Q: Which surface does the binder cover? The target is a VOC family protein from Pseudomonadota, and the binder is a nanobody.

Target: MTPVNALSHVSVGTNDFPSAKRFYDAVLGALEIRCVMEFDEGAGYGREFPEFWVQLPFDGAAANPGNGVHVCFNALSQAQVNAFHKTAIEMGAEDEGKPGFRTEYTENYYAAFVRDLDGHKIEAMCFVKKG

Starting nanobody: QVQLQESGGGLVQAGGSLRLSCAASEHIENLLNTGWFRQAPGKEREFVAAINKSSGKTYYADSVKGRFTISRDNAKRTQYLQMSSLKPEDTAVYYCAALVRLPDVGANGLAFYWGQGTQVTVSS

Folding the sequences together gives this model.
């Protein structure tokens, strides 16, 4: 077994797994990212490998967002970034940056940001090719 | 120490079938899921199928849905992947995996036990 990615997976916590599961099924579904594994109070999402997990904290304490932490998902198109944001807002996420170009990063960077139901900051982005 | 051993790989013609087996050397504490991943040369390891230990709920990659079936025999500590309608694109090393909770490694301690892999080659 020879992994090629530097990161195998990322995990974020929730204390309301059913709500988090519904949220991530819809929001990551807009990016064609699917739940590929699930256990009692946790789910793993990916296109090929379960790279993103949401689960009950092992100690049962309150899940907390980390200050300065966010998770960025690769979208396949601007349309997916737009759908990610729209779906997340409709499902109760907090808006942290409407879909748009972030030319202060680079000219082709198109992204949207939200906070999930547990306050975790998440982003979807793609590079948009110009003709 | 838990070891996972795959068997049943080999060479098969397109359209054919194979059954992979994966046996655990001992009981696996805190087992959540068992499953299969595969890796073709020069490609990322990819999810194939999984089965939840407690509920028996199954999950499949879109590329194999309807063609592959995962099952588990808890008494034998063995899981199976029945592969049908095989395509050249299914050629890969197939790895058995067990997802466990490791309480000693802190909150959210998830880990995989991995087998050594078994080669499946589908010729056209």
């Amino acid at each position: 077994m020879t992994p090629v990615n530097a990161l195998s997976h990322v995990s974020v916590g929730t204390n309301d797994f059913p709500s988090a599961k519904r949220f991530y099924d819809a929001v990551l579904g807009a990016l064609e990212i699917r739940c590929v594994m699930e256990f009692d109070e946790g789910a793993g999402y990916g296109r090929e490998f379960p790279e993103f997990w949401v689960q009950l904290p092992f100690d049962g304490a309150a899940a907390n967002p980390g200050n300065g932490v966010h998770v960025c998902f690769n979208a396949l198109s601007q349309a997916q970034v737009n759908a990610f944001h729209k779906t997340a807002i409709e499902m109760g996420a907090e808006d942290e940056g409407k879909p748009g170009f972030r030319t202060e990063y680079t000219e082709n960077y198109y992204a949207a940001f939200v906070r999930d139901l547990d306050g975790h900051k998440i982003e979807a982005m793609c590079f948009v090719k110009k003709g | 120490q838990v070891q996972l051993q795959e068997s049943g790989g080999g060479l098969v013609q397109a359209g054919g079938s194979l059954r992979l087996s994966c046996a655990a050397s001992e009981h696996i504490e805190n087992l959540l899921n068992t499953g299969w991943f595969r890796q073709a040369p020069g490609k990322e390891r990819e999810f194939v199928a999984a089965i939840n230990k407690s509920s028996g709920k199954t999950y499949y990659a879109d590329s194999v849905k309807g063609r592959f079936t995962i099952s588990r025999d808890n008494a034998k500590r063995t899981q199976y992947l029945q592969m049908s309608s095989l395509k050249p694109e299914d050629t890969a090393v197939y790895y058995c995996a067990a997802l466990v909770r490791l309480p000693d490694v802190g909150a959210n301690g998830l880990a995989f036990y991995w087998g050594q892999g078994t080669q499946v080659t589908v010729s056209s």

A: It covers a patch of strands and loops, including target M37, F39 and W53, with acidic E38 among them and F58 nearby. Numbering runs sequentially along each chain, without an antibody scheme. All structures and binding effects here are computed, not measured.

Q: What happens with P103T+A107G+N108F, all in CDR3?

A: It comes out ahead in the prediction and becomes the reference. Binder N108 lay against target Q55, while F108 also reaches H9, S11 and W53. An aromatic ring suits the flat side chains of histidine and tryptophan, so F108 is the likeliest contributor, though it is not isolated. T103 makes no lasting contact, and G107 only grazes target F58.

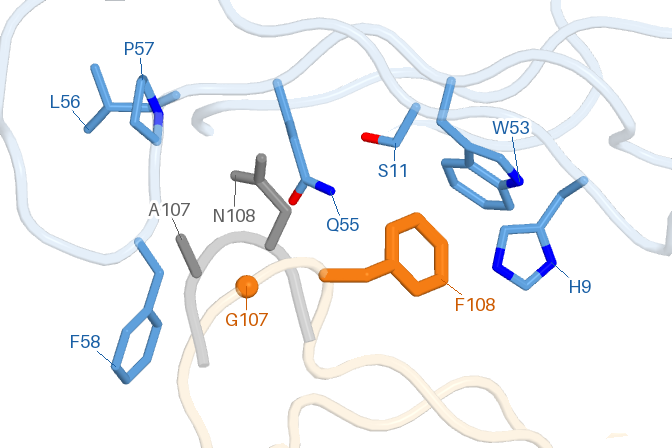
N108F and A107G near target H9, S11, W53 and Q55, with old side chains gray, new ones orange and target residues blue. Each close-up shows one of several predicted models, with close polar atoms joined by dashes; the text counts only contacts that most of the models share.

Q: And I28N+N33A+N52S, in CDR1 and CDR2?

A: That is a large predicted loss, with no reliable binding pose. Binder N33 and N52 both hydrogen-bonded to the backbone of target E38, and N33 also touched M37. Alanine has no side-chain group for such a bond, and serine has less reach, so changing both may loosen the hold on this strand. I28 had no lasting contact.

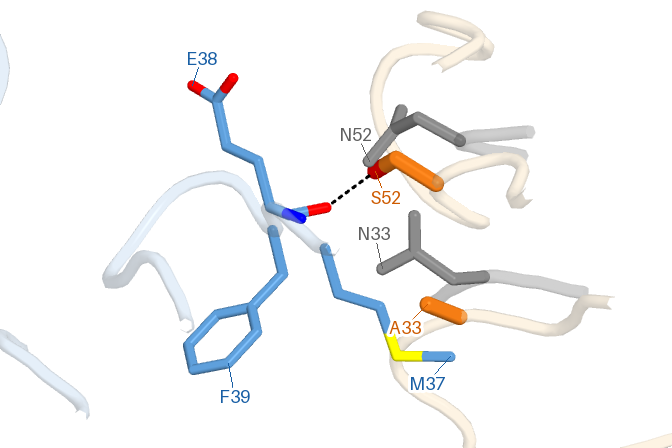
N33A and N52S beside target M37, E38 and F39.

Q: How does Y59M+F108Q+L110W fare?

A: It is expected to be a weaker binder. In CDR2, Y59 covered target C35, V36 and E38 and hydrogen-bonded to E38, whereas M59 lies against M37 and E38 without that bond. Q108 gives up the phenylalanine's contacts, and bulky W110 only skims the surface where leucine met F39 and W53. New links from binder S54 to target D40 and binder D62 to target R34 apparently cannot compensate.

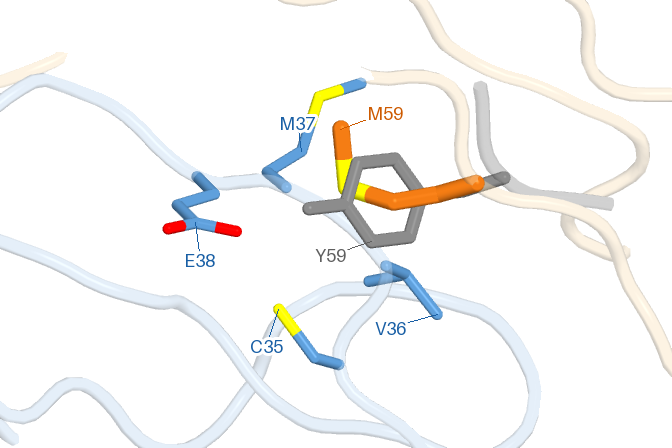
Y59M beside target C35, V36, M37 and E38.

Q: What about N52S+S54N, both in CDR2?

A: The prediction puts it far behind and cannot place it reliably. Binder N52 bonded to the backbone of target E38, while S54 had no stable contact. Losing that bond could matter in this design, but the larger residue at 54 could also be responsible.

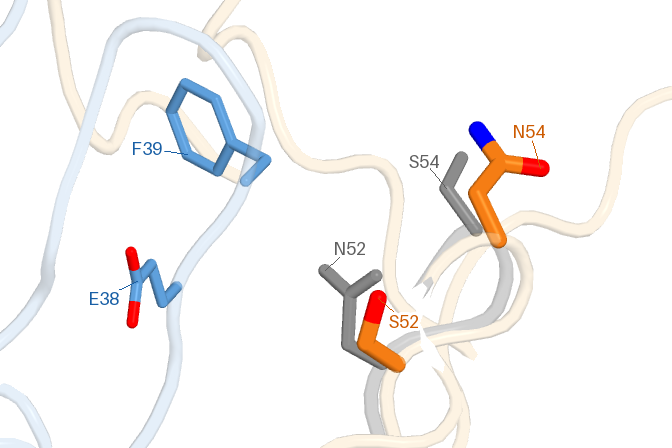
N52S and S54N near target E38 and F39, with the variant laid onto the earlier design's pose.

Q: What does G107T+F108R+L110T do to CDR3?

A: It gives a large predicted loss and no dependable pose. Binder F108 and L110 both lay against target W53, and L110 against F39 as well. Charged arginine and small, polar threonine are probably poor cover for those rings. Threonine also restricts the backbone more than G107 did.

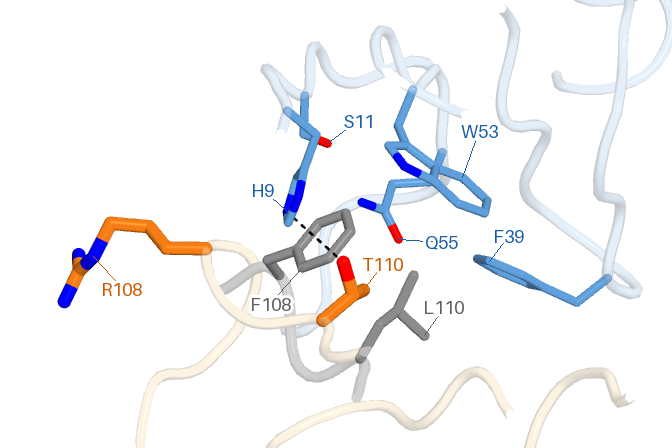
F108R and L110T near target H9, S11, F39, W53 and Q55.

Q: And N33S+L102S+T103A, across CDR1 and CDR3?

A: This comes out far ahead in the prediction and is the new reference. S33 only brushes target M37 and E38, giving up the asparagine's backbone bond, so that bond is dispensable here. S102 stays peripheral, while A103 now rests against target F58. Binder R101 gains a salt bridge to target E41 and contact with F58, and binder S54 bonds to target D40. The smaller side chains may let the loops settle differently, but no single mutation can be credited.

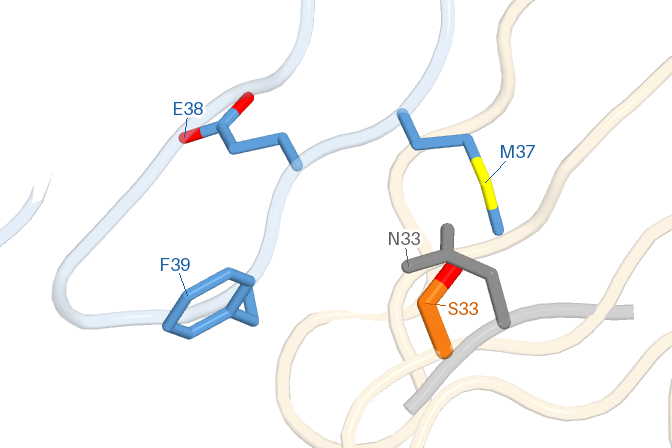
N33S beside target M37, E38 and F39.

Q: How does Y59R+A103F+D104E compare?

A: It is expected to be a much weaker binder. R59 forms a salt bridge with target E38, but loses the tyrosine's contact with V36 and brings positive charge close to target K21, which may offset the bridge. F103 meets target F58, as alanine already did, and E104 remains marginal. Binder E44 also loses a bond to the backbone of target V4.

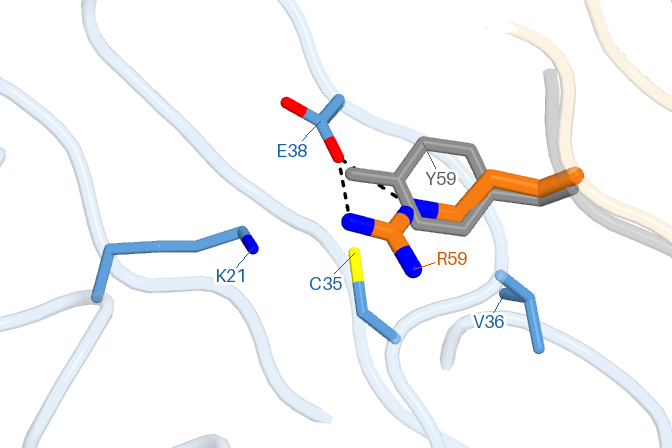
Y59R among target K21, C35, V36 and E38.

Q: What follows from K57R+L99I?

A: A large predicted loss follows. In CDR2, R57 keeps the lysine's salt bridge with target E38 and its closeness to K21. In CDR3, L99 lay against target F39 and W53, but I99 touches M37 instead, and binder L110 loses target Q55. Isoleucine branches nearer the backbone than leucine, so shape may matter here as much as hydrophobicity.

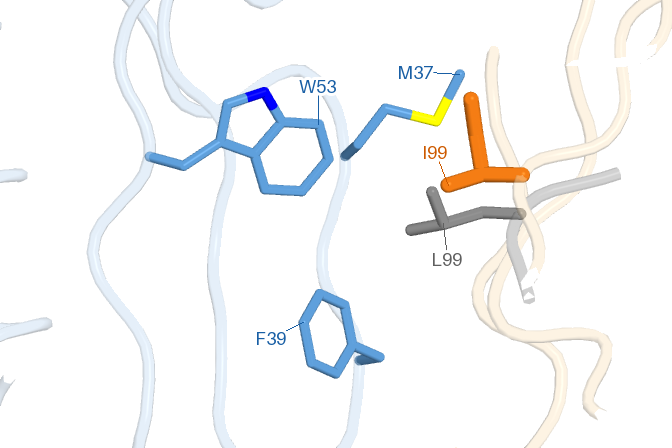
L99I near target M37, F39 and W53.

Q: And three valines, Y59V+L99V+L110V?

A: They fall far behind in the prediction, without a trustworthy pose. Both binder leucines reached target F39 and W53, and valine is a carbon shorter. At 59 it also removes the ring and the hydroxyl that bonded to target E38. Lost reach is a plausible cause, though the three effects cannot be separated.

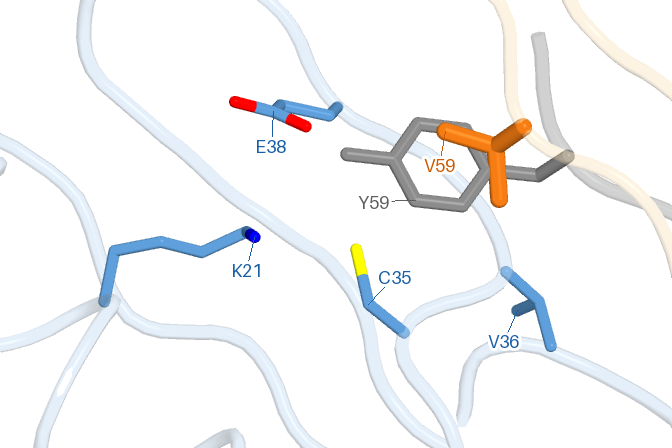
Y59V near target K21, C35, V36 and E38.

Q: What does N52S+A103T give?

A: The prediction is essentially unchanged, and the reference stays. Binder N52 rested against target E38, and S52 hydrogen-bonds to that residue's backbone. T103 has less contact with target F58 than alanine had, and binder R101 loses F58 too. Small effects may cancel, but serine at 52 is tolerated in this background, so it does not always bring the losses of steps 2 and 4.

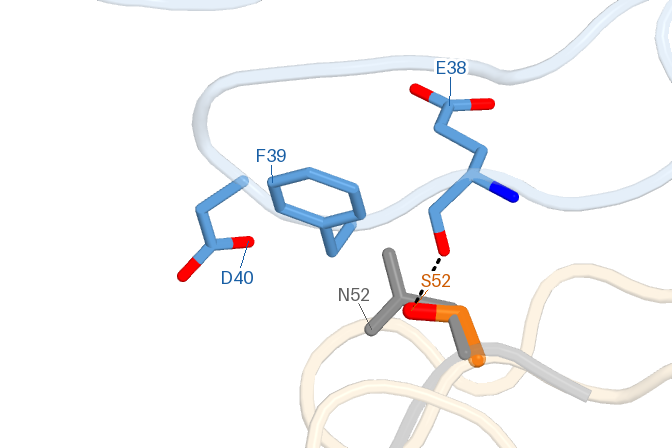
N52S beside target E38, F39 and D40.

Q: What about L32P+R101D+V105D?

A: That is expected to be a far weaker binder, and its placement is uncertain. Binder R101 paired with target E41, bonded to Q55 and lay against F58. Aspartate is shorter and probably repels E41. D105 puts another charge where valine met F58, while proline constrains CDR1 and removes the leucine that touched target F39.

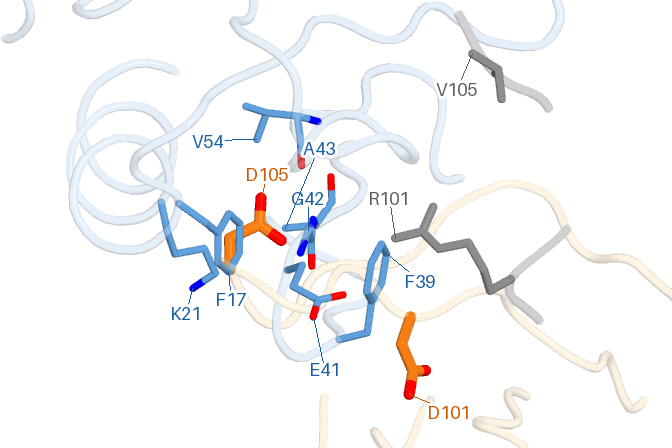
R101D and V105D near target F39 and E41, with the variant laid onto the earlier design's pose.

Q: How does N52S+Y59H turn out?

A: It is a predicted gain and becomes the reference. H59 keeps the tyrosine's contacts with target C35, V36 and E38, including the hydrogen bond to E38, and adds a bond to the backbone of C35. Its two ring nitrogens suit a spot with several polar partners. Binder K57 now lies along E38 and is no longer close to target K21, while S52 makes only light contact. Step 10 points toward histidine as the source of the gain, without isolating it.

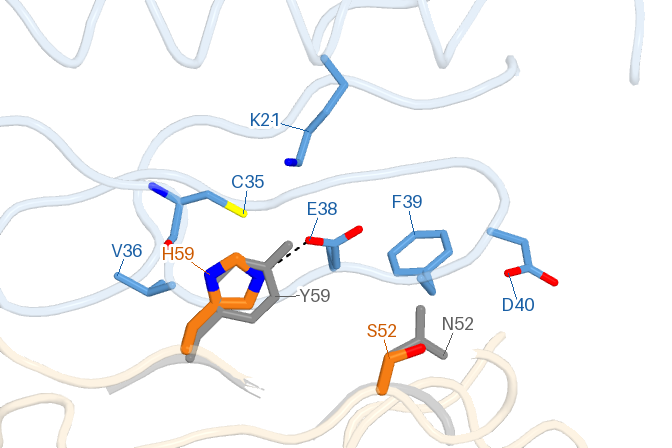
Y59H and N52S along target C35, V36, E38, F39 and D40.

Q: And L32F+A103P?

A: The predicted loss is large, and no reliable pose emerges. Binder L32 touched target F39, and A103 touched F58. A bigger ring at 32 may crowd F39, or proline may constrain the reshaped CDR3, although the starting design had proline there. The contacts cannot settle which.

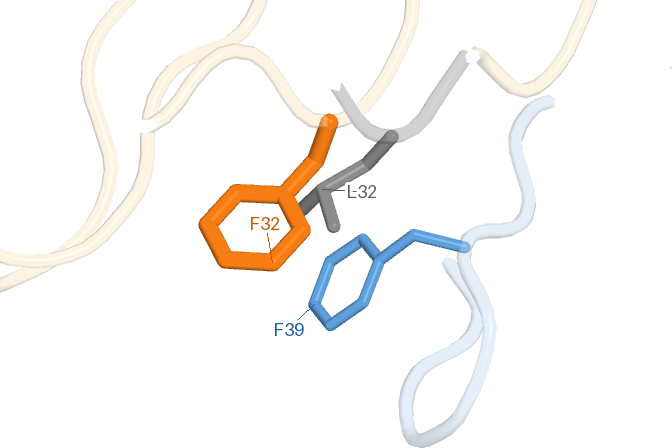
L32F beside target F39.

Q: What happens with L32M+H59G+L110S?

A: It comes out far behind in the prediction, with no convincing placement. Glycine removes the side chain through which binder H59 held the target strand from C35 to E38. Serine is small and polar where L110 covered target F39, W53 and Q55. Either could suffice, so little can be said about methionine at 32.

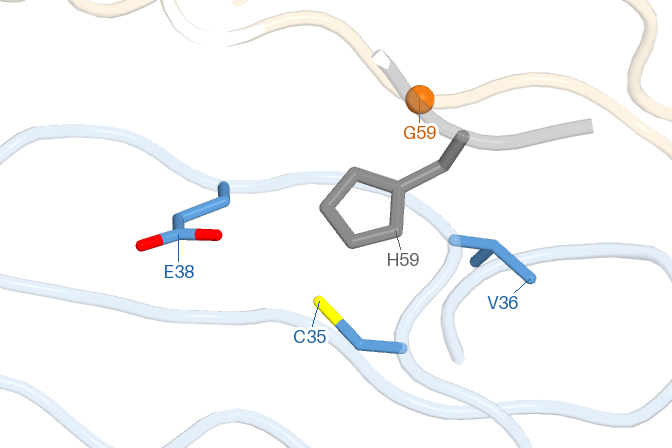
H59G beside target C35, V36 and E38.

Q: How about S52E+H59Y+F108Y?

A: It is expected to be a much weaker binder, lacking a dependable pose. E52 brings negative charge close to target E38, where serine made slight contact. Y108 adds a hydroxyl to the ring nestled against target H9, S11 and W53, where room may be limited. Tyrosine at 59 served in earlier references, so the other two mutations are the likelier causes.

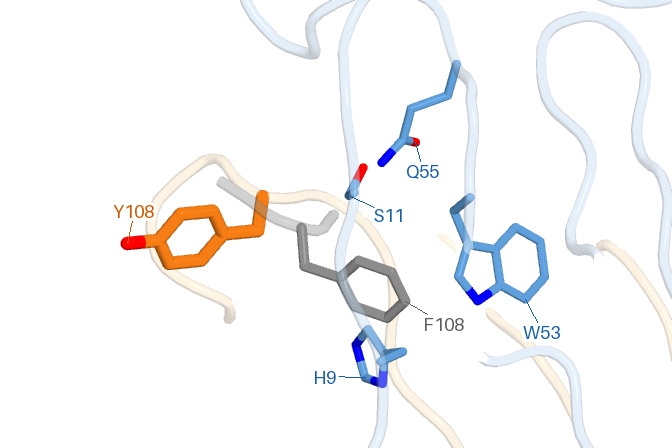
F108Y among target H9, S11, W53 and Q55.

Q: What does T34I+S52N+H59T do?

A: It gives a predicted loss. T59 bonds to the backbone of target V36, but gives up the histidine's bonds and broad contact with C35 through E38, probably the main cost. Binder K57 is again close to target K21. I34 in CDR1 and N52 only brush the target, much like the residues they replace.

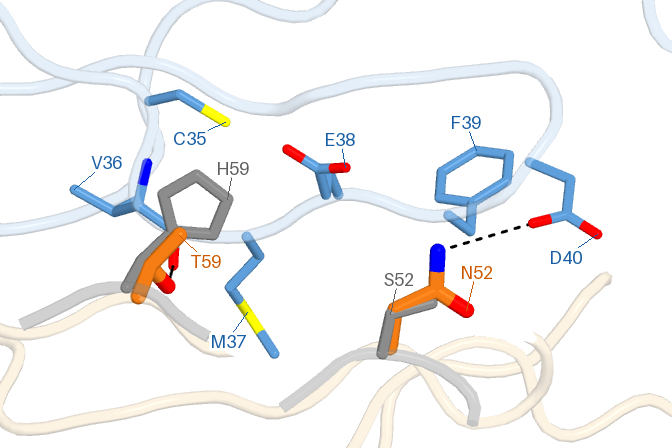
H59T and S52N along target C35 through D40.

Q: And G107F+G109I, on either side of binder F108?

A: This comes out behind in the prediction. Both glycines merely grazed target F58; F107 does no more, and I109 has no lasting contact. Meanwhile F108 loses target H9 and S11, along with the bond from its backbone to Q55. The glycines may allow the turn that positions the ring, though neither is tested alone.

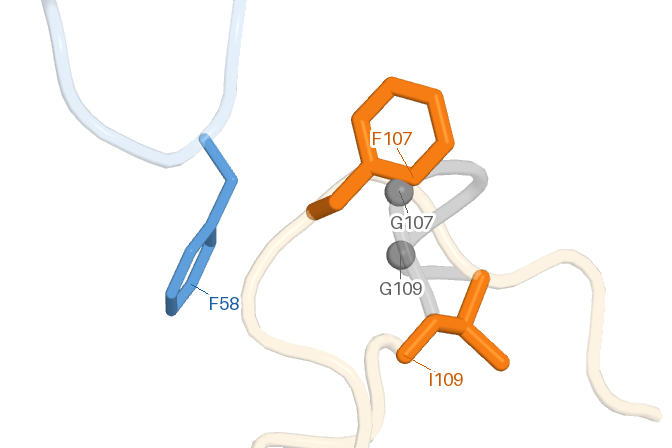
G107F and G109I near target F58.

Q: What is the result of S52R+K57Y?

A: It is a large predicted loss, with the pose left unresolved. Binder K57 lay along target E38 and formed a salt bridge that neutral tyrosine cannot make. Arginine at 52 might seem suited to this acidic stretch, but may be too bulky for a spot that accommodates serine and asparagine.

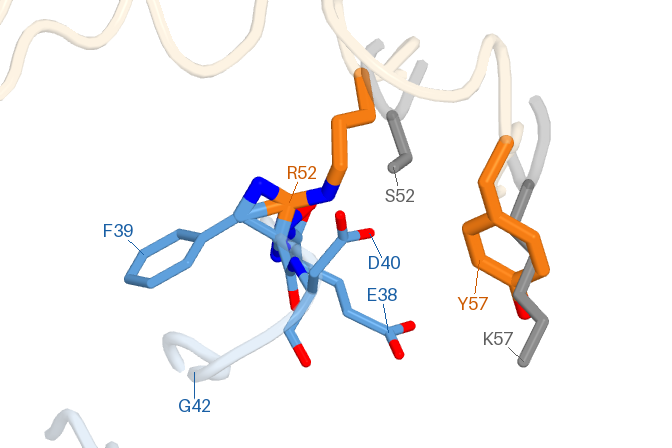
S52R and K57Y near target E38, F39 and D40.

Q: Which design is best overall?

A: The design from step 12, which is expected to be a much stronger binder than the start and has a confidently modelled interface. Relative to the start, it carries N33S+N52S+Y59H+L102S+P103A+A107G+N108F.

Its sequence: QVQLQESGGGLVQAGGSLRLSCAASEHIENLLSTGWFRQAPGKEREFVAAISKSSGKTHYADSVKGRFTISRDNAKRTQYLQMSSLKPEDTAVYYCAALVRSADVGGFGLAFYWGQGTQVTVSS

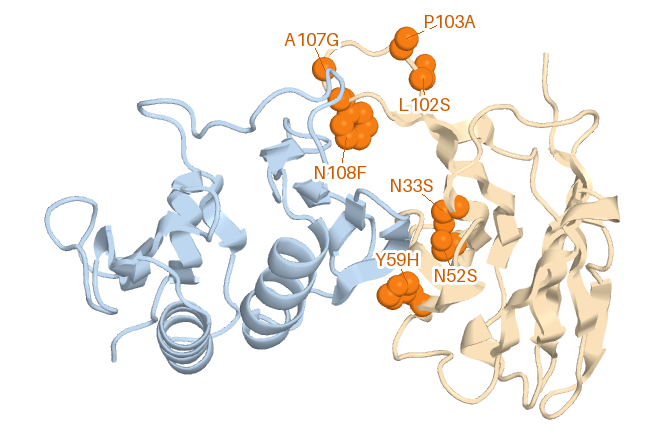
The whole final complex, with the target pale blue, the binder pale orange and side chains that differ from the start as orange spheres.

Q: What does this target want from a binder?

A: The predictions favor hydrophobic cover of its aromatic center: binder leucines at 99 and 110 against target F39 and W53, leucine at 32 against F39, and phenylalanine at 108 against H9, S11 and W53, flanked by glycines. Binder F37, F47, A50, F112 and W114, never mutated here, cover the neighboring surface at target V36, M37, F49 and P50.

At the polar rim, they favor binder H59 along target C35 through E38, with tyrosine the next choice. They also favor binder K57 paired with target E38, R101 with E41 and S54 with D40, plus small residues at binder 33, 52, 102 and 103.

They disfavor shortening or reshaping those leucines, replacing the ring at 59 or 108, and putting bulk beside F108. Acidic residues facing target E38 or E41 also look unfavorable, as does extra positive charge near K21. Since every step combines mutations, each preference is an inference from the pattern of predictions.